A nanobody against the signal recognition particle 19 kDa protein

The surface this nanobody covers on the signal recognition particle 19 kDa protein is built from two helices and their neighbouring loops. Methionine, leucine and tryptophan form a hydrophobic patch there, bordered by charged side chains.

Target sequence: MIRRNGFVIWPIYFDRALSWGKGRRVPLRLSSRSPTVEKLSRAARMLGWQVEVEAAAHPRMGWRKTGRLIVKPDKPLSKQAVIKTLAKELLEQEKRTIK

Starting nanobody: QVQLVESGGGLVRTGGSLRLSCAASGSISDALVFKWYRQAPGLQREWIATIATNGNTYYASSVEGRFTGSRENEETVYLYLNNLEPEDTAVYYCEVLDPAIVESYWGQGTQVTVSS

In silico complex, binder last:
């Protein structure tokens, strides 16, 4: 696997429908019913982080091409801090009503 | 622990302007994301602005073009409220998020009242 600059972030990390064993990486209270690369990209940009979207299928979800992100925080952060912070921002965006 | 103090609220006439400030203290981090919210009486809290770690700003459509956020430094941000209308009357809250420890903190709020 070719290493990318930044953290590889998959939508399944945030998926409320998946168990920890199936790839979720946040607790249910921080999980989303519909995590997408588009929503996660917006969350990352609103945090001030660089993001690139790549077309990809996760190895465990090979029949679904969800895409993935390469996320580069502007300061040193752990991958788990990045994941949890994105999860919180994603949920905040989902609470905002758009009519 | 981070402590937040909002200030700058007050009474202003329609068309007027105010500058709100939010200062974080008590803990040292240079990775803070600041967010502004408001809550009018009887309504749910509404997100209105985000000031990202890199200083970029984002706004809800209800205030875009009239409100401007800026970062003074790592611990202090401003929200400039321009062309205020009675509908902008609310308590304005600051939230700060520290991504390094994934913690967020809230201030006590500052009242903005816009008279006709």
């Amino acid at each position: 696997m070719i290493r990318r600059n930044g953290f590889v972030i998959w939508p399944i990390y945030f998926d409320r429908a998946l168990s920890w064993g199936k790839g979720r990486r946040v607790p249910l209270r921080l999980s989303s019913r519909s995590p997408t690369v588009e929503k996660l990209s917006r969350a990352a940009r609103m945090l001030g982080w660089q993001v690139e979207v790549e077309a990809a299928a996760h190895p465990r979800m090979g029949w679904r091409k969800t895409g993935r992100l390469i996320v580069k925080p502007d300061k040193p952060l752990s991958k788990q801090a990045v994941i949890k912070t994105l999860a919180k921002e994603l949920l905040e965006q989902e609470k905002r009503t758009i009519k | 622990q981070v402590q937040l103090v909002e200030s700058g609220g007050g009474l202003v006439r329609t068309g007027g302007s105010l500058r709100l400030s939010c200062a974080a203290s008590g803990s040292i981090s240079d990775a803070l994301v600041f967010k502004w919210y408001r809550q009018a009486p009887g309504l749910q809290r509404e997100w209105i602005a985000t000031i990202a770690t890199n200083g970029n700003t984002y706004y809800a459509s209800s205030v875009e073009g009239r409100f401007t956020g800026s970062r003074e430094n790592e611990e202090t941000v401003y929200l400039y409220l321009n062309n205020l209308e009675p509908e902008d009357t609310a308590v304005y809250y600051c939230e700060v998020l520290d991504p390094a420890i994934v913690e967020s903190y809230w201030g006590q709020g500052t009242q903005v009242t816009v008279s006709s």

Numbering is sequential along each chain and follows no antibody scheme. All structures and binding outcomes here are computed, not measured. Each variant carries mutations in the nanobody and is compared with the template, the best design so far.

1. Asn54 in CDR2 rests on target Gly48. In CDR3, Val102 lies against target Ala81 and Lys84, and Ser104 grazes Lys88. Does N54T + V102I + S104E make this binder stickier? Prediction: No, far less sticky. No reliable binding position emerges, and we cannot apportion the loss among the mutations.

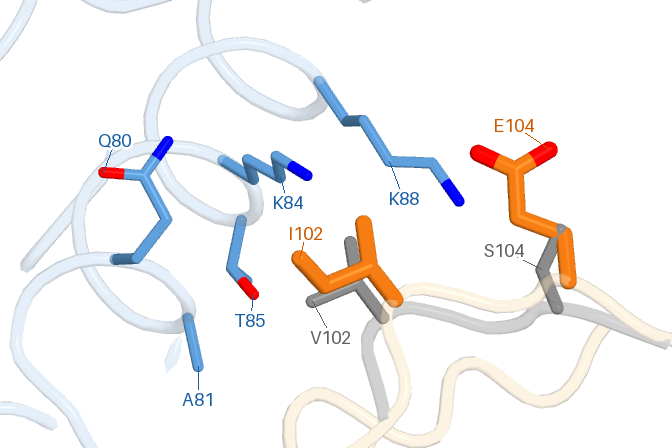
V102I + S104E laid onto the template's pose near target Ala81, Lys84 and Lys88, with old side chains gray, new ones orange and target residues blue. These views use one predicted model apiece and draw its polar contacts as dashes; some don't hold up in repeat predictions, and the text doesn't count them.

2. Ala52 in CDR2 sits against target Leu47. Does A52M cost us anything in binding? Prediction: Yes, a great deal is lost. The nanobody no longer settles convincingly on the target, probably because methionine needs more room than this spot offers.

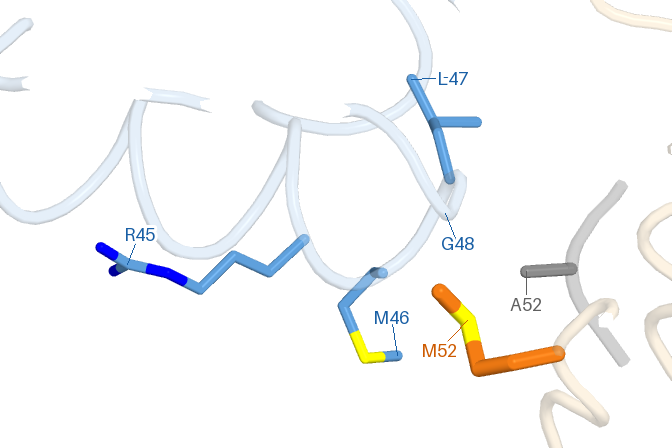
A52M beside target Met46, Leu47 and Gly48.

3. Val33 in CDR1 also touches target Leu47. Should we consider V33G a downgrade? Prediction: No, essentially a lateral move, and the template stays. Glycine gives up that contact, and Thr53 loses its backbone-to-backbone hydrogen bond with target Leu47. Asn54 leaves target Gly48, while Ala31 trades packing on target Lys75 for a backbone hydrogen bond, which may partly compensate.

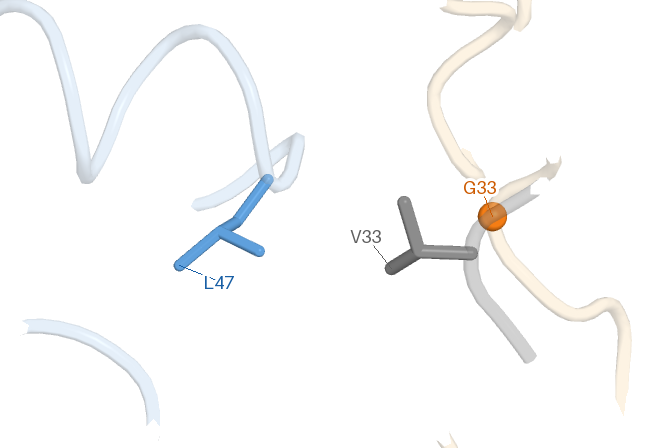
V33G beside target Leu47.

4. Asp30 in CDR1 forms a salt bridge with target Lys75. Tyr58 in CDR2 covers target Arg45 and Met46, and Val102 meets Ala81 and Lys84. Is D30E + Y58D + V102D a better binder than the template? Prediction: No, a far poorer one, with no dependable placement. Putting carboxylates where two largely nonpolar side chains pack is a plausible cause.

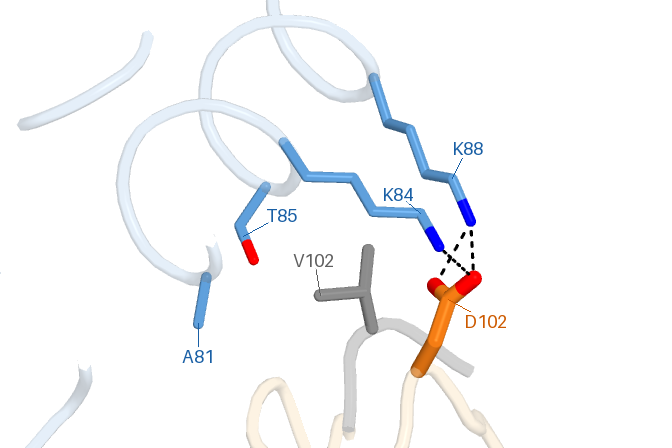
V102D among target Ala81, Lys84, Thr85 and Lys88.

5. Return to Asn54, lying against Gly48 in a target loop. Would N54Y bind better or worse than the template? Prediction: Much worse. The model finds no trustworthy arrangement, which suggests that an aromatic ring does not fit against this loop.

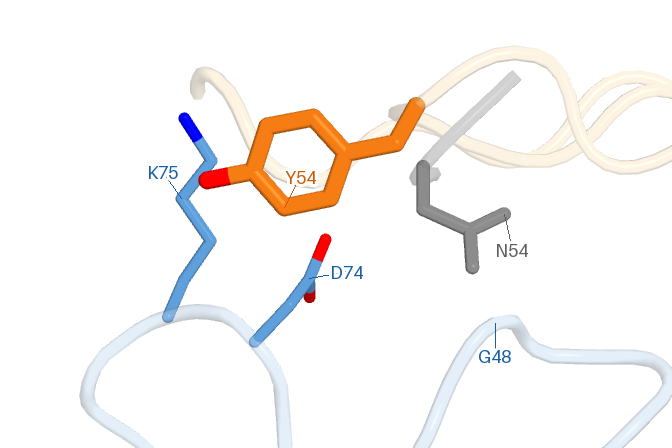
N54Y laid onto the template's pose near target Gly48, Asp74 and Lys75.

6. Lys35 in CDR1 pairs with target Glu89. Thr53 in CDR2 hydrogen-bonds to the target's Asp74 and Leu47 backbone, and Tyr58 to its Arg45 backbone. Is binding preserved, improved or reduced following K35R + T53V + Y58I? Prediction: Sharply reduced, with no clear docking position. Valine and isoleucine lack the hydroxyls they replace, which may contribute, but no mutation is isolated here.

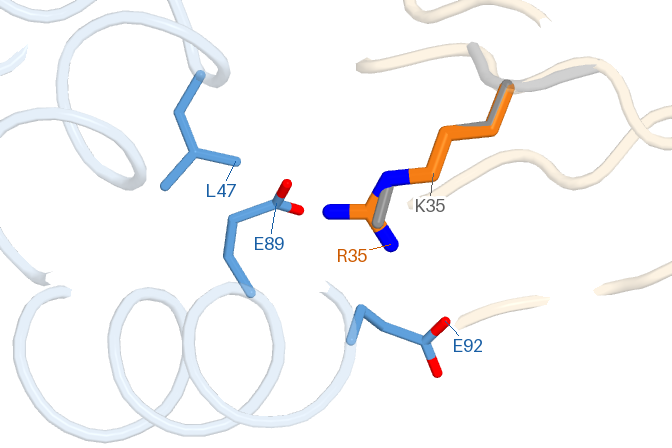
K35R laid onto the template's pose near target Leu47, Glu89 and Glu92.

7. Ser104 only brushes target Lys88. Does S104D make the binder stickier? Prediction: No, less sticky. Aspartate gains a salt bridge with that lysine, so the contacts do not explain the loss. Perhaps the pairing fails to repay the cost of drawing both charges away from water.

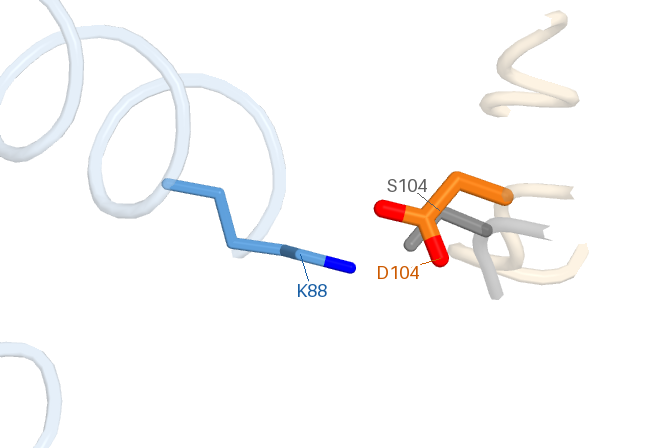
S104D beside target Lys88.

8. Asp30 both leans on target Lys75 and pairs with its charge. Does D30W cost us anything? Prediction: No cost; binding holds, and we keep the template. Tryptophan still lies against the lysine without a salt bridge, so the charge appears dispensable.

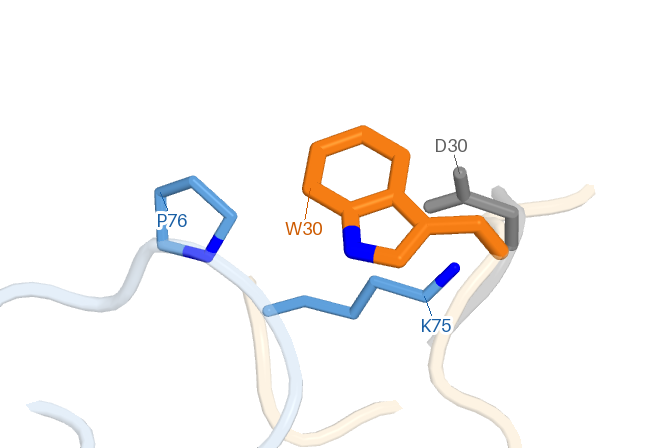
D30W beside target Lys75 and Pro76.

9. Asn54 meets target Gly48, and glutamine offers the same amide one carbon farther out. Is N54Q a downgrade? Prediction: Yes, a severe one. No credible complex forms in the model. Since tyrosine also fails, the site seems to depend on asparagine's short reach and particular geometry.

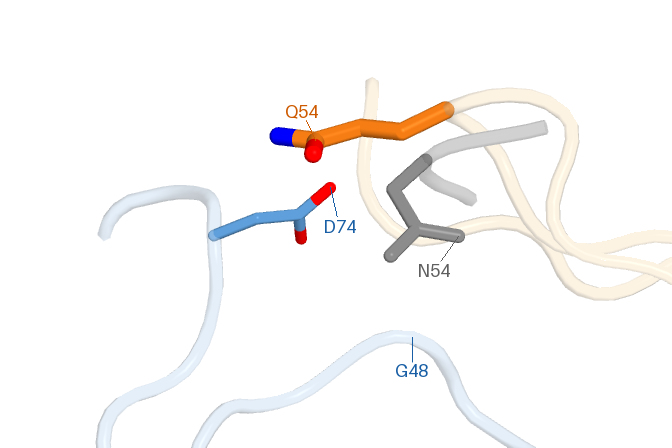
N54Q laid onto the template's pose near target Gly48 and Asp74.

10. Consider again Asp30 and its salt bridge to target Lys75. Is the D30S version a better binder? Prediction: Yes, it is the better binder, and it becomes the template. Serine abandons the lysine and just skims target Leu77, which hardly explains a gain. With tryptophan neutral, a side chain that is both small and uncharged may be easiest to accommodate.

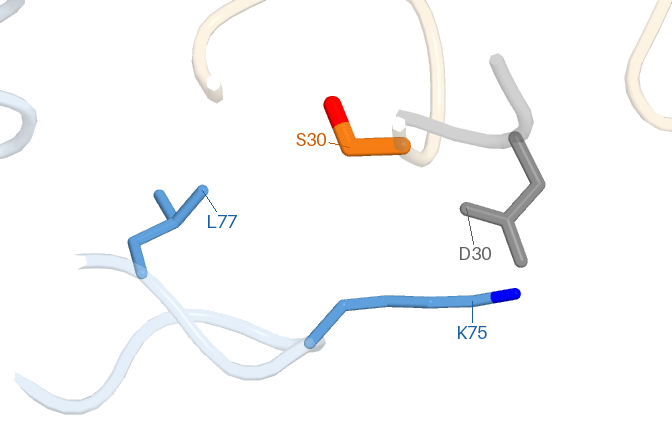
D30S near target Lys75 and Leu77.

11. Lys35 forms a salt bridge with target Glu89 but also lies near the target's positive Arg96. Would K35H bind better or worse? Prediction: Worse than the template. Histidine manages only a hydrogen bond to the glutamate. Thr50 gains contact with target Met46, and Pro99 a backbone hydrogen bond to target Thr85, yet the lost charge pair apparently matters more.

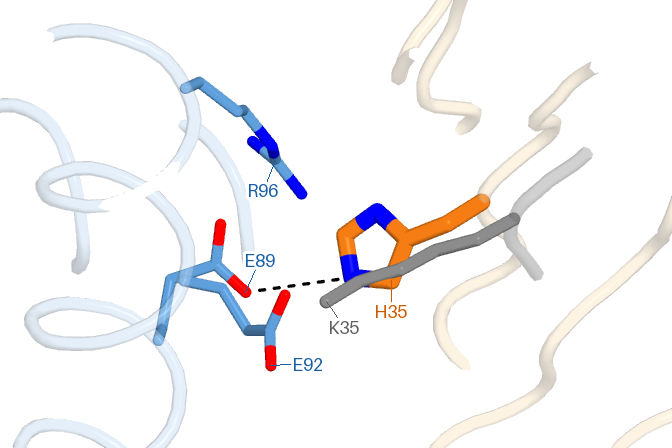
K35H near target Glu89, Glu92 and Arg96.

12. Ala52 and Thr53 both engage target Leu47, while Pro99 in CDR3 nestles against target Trp49, Leu77 and Thr85. Is binding preserved, improved or reduced following A52F + T53H + P99M? Prediction: Greatly reduced. The binder cannot be placed with confidence. Every side chain grows, so crowding is likely, in keeping with A52M.

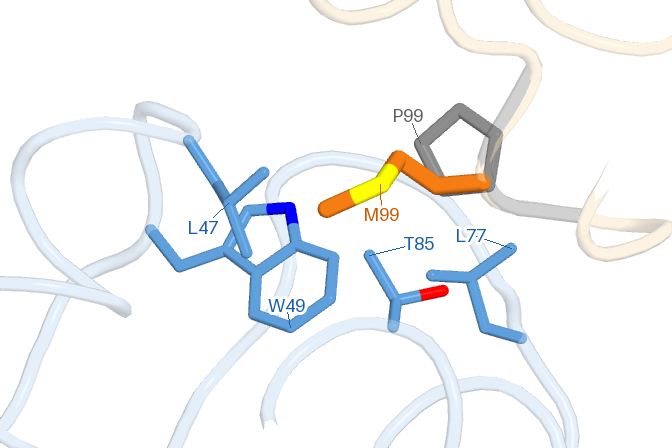
P99M laid onto the template's pose near target Trp49, Leu77 and Thr85.

13. Thr50 in CDR2 lightly touches target Met46, Ala100 in CDR3 skims target Leu77 and Ala81, and Val102 presses on target Ala81, Lys84 and Lys88. Does T50N + A100Y + V102S make the binder stickier? Prediction: No, less sticky. Yet Asn50 hydrogen-bonds to the target's Met46 backbone, Tyr100 rests on its Leu77, and Ser102 bonds to its Ala81, Thr85 and Lys88. These bonds may not replace valine's nonpolar packing, though the cause remains unresolved.

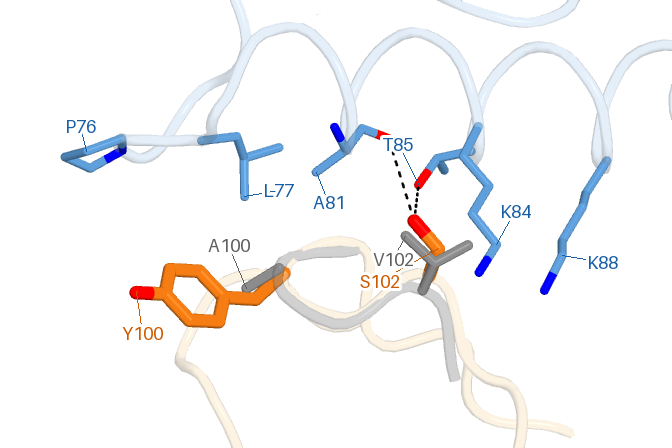
A100Y + V102S near target Leu77, Ala81, Thr85 and Lys88.

14. Ala52 touches target Leu47, Tyr58 hydrogen-bonds to the target's Arg45 backbone, and Ile101 in CDR3 has no lasting partner. Does A52G + Y58F + I101T cost us anything? Prediction: No, it gains binding, and all three mutations enter the template. Gly52 makes only glancing contact, Phe58 still covers target Arg45 and Met46 without the hydrogen bond, and Thr101 stays unengaged. Thr50 now packs against target Met46, and Pro99 gains a backbone hydrogen bond to target Thr85. Less bulk may allow closer seating, but no single mutation can claim the credit.

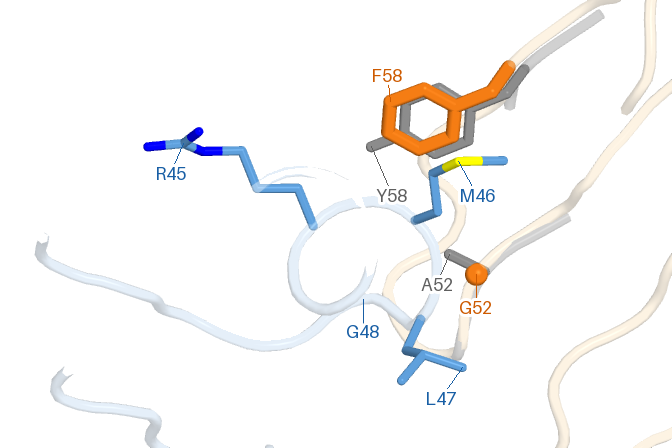
A52G + Y58F beside target Arg45, Met46 and Leu47.

15. Ala31 in CDR1 contacts target Lys75, Lys35 pairs with target Glu89, and Phe58 lies over target Arg45 and Met46. Should A31Y + K35T + F58W count as a downgrade? Prediction: Yes, a large one, with no convincing bound arrangement. Removing the lysine's charge, adding bulky rings, or both could be responsible.

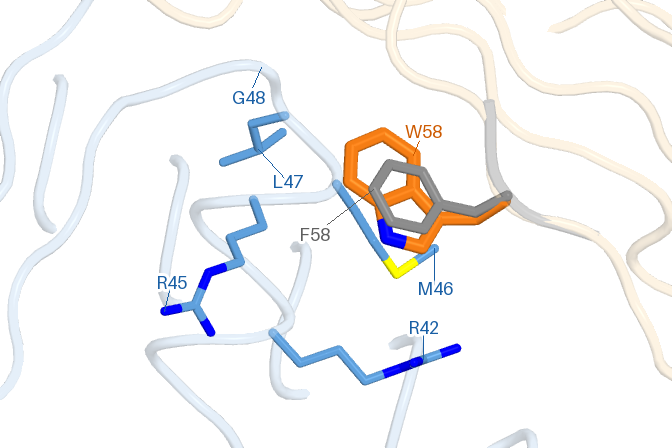
F58W laid onto the template's pose near target Arg42, Arg45 and Met46.

16. Pro99 touches target Trp49 and Leu77 and makes a backbone hydrogen bond to Thr85. Is P99A a better binder than the template? Prediction: Yes, and it becomes the new template. Alanine keeps those contacts. Meanwhile Ala31 reaches target Leu77, Thr53 hydrogen-bonds to target Trp49, and Asn54 gains a backbone bond to target Asp74. Removing proline's ring may let the loops settle more snugly.

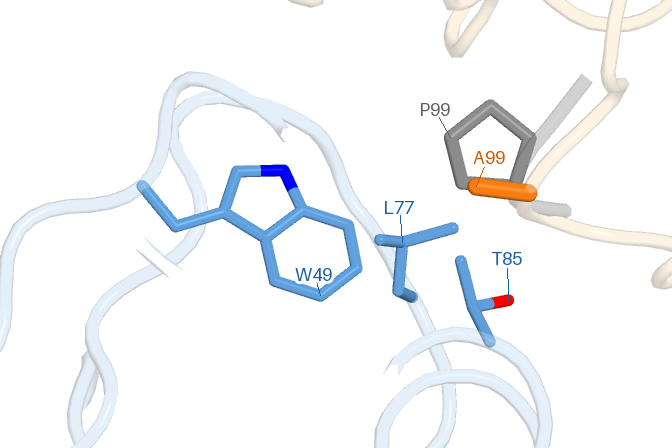
P99A among target Trp49, Leu77 and Thr85.

17. Thr53 now hydrogen-bonds to the target's Leu47 backbone, Trp49 and Asp74. Would T53N bind better or worse? Prediction: Worse than the template. Asparagine keeps the backbone-to-backbone bond and the bond to Trp49 but loses the others. Ala31, Asn54 and Ala99 also lose contacts, suggesting that threonine's compact shape and hydroxyl help position the surrounding interface.

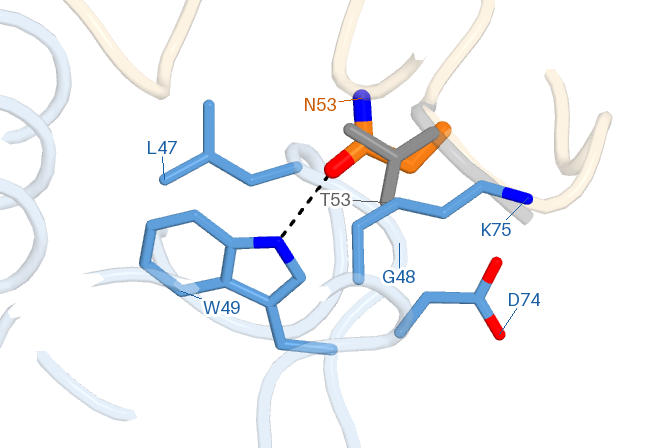
T53N near target Leu47, Trp49 and Asp74.

The best design is variant 16, carrying D30S + A52G + Y58F + P99A + I101T. It is predicted to bind far better than the starting nanobody, through a confidently modelled interface.

Final sequence: QVQLVESGGGLVRTGGSLRLSCAASGSISSALVFKWYRQAPGLQREWIATIGTNGNTFYASSVEGRFTGSRENEETVYLYLNNLEPEDTAVYYCEVLDAATVESYWGQGTQVTVSS

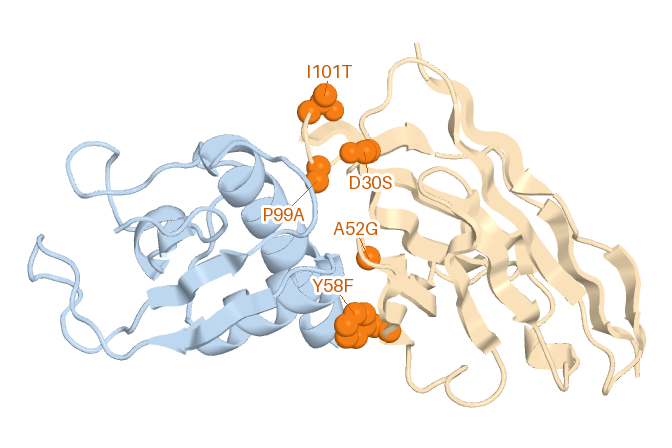
The whole final complex, with the target pale blue, the binder pale orange and side chains that differ from the start as orange spheres.

So what does this target want? The predictions favor a closely fitting CDR2 along the target stretch from Arg45 to Trp49: a tiny residue at binder position 52, threonine's hydrogen bonds at 53, asparagine at 54, and phenylalanine or tyrosine at 58. Binder Trp47 and Thr50 add packing on target Met46. In CDR3, the predictions favor alanine at 99, against target Trp49 and Leu77, and retain Val102 along the helix, although that valine is never changed alone.

Among charges, they favor keeping binder Lys35 opposite target Glu89, and a small, neutral serine at 30; target Lys75 pairs with the binder's framework Glu74 in the final model. They argue against larger side chains at 52 and 54, against an acidic residue at 104, and against assuming that another salt bridge or hydrogen bond must help.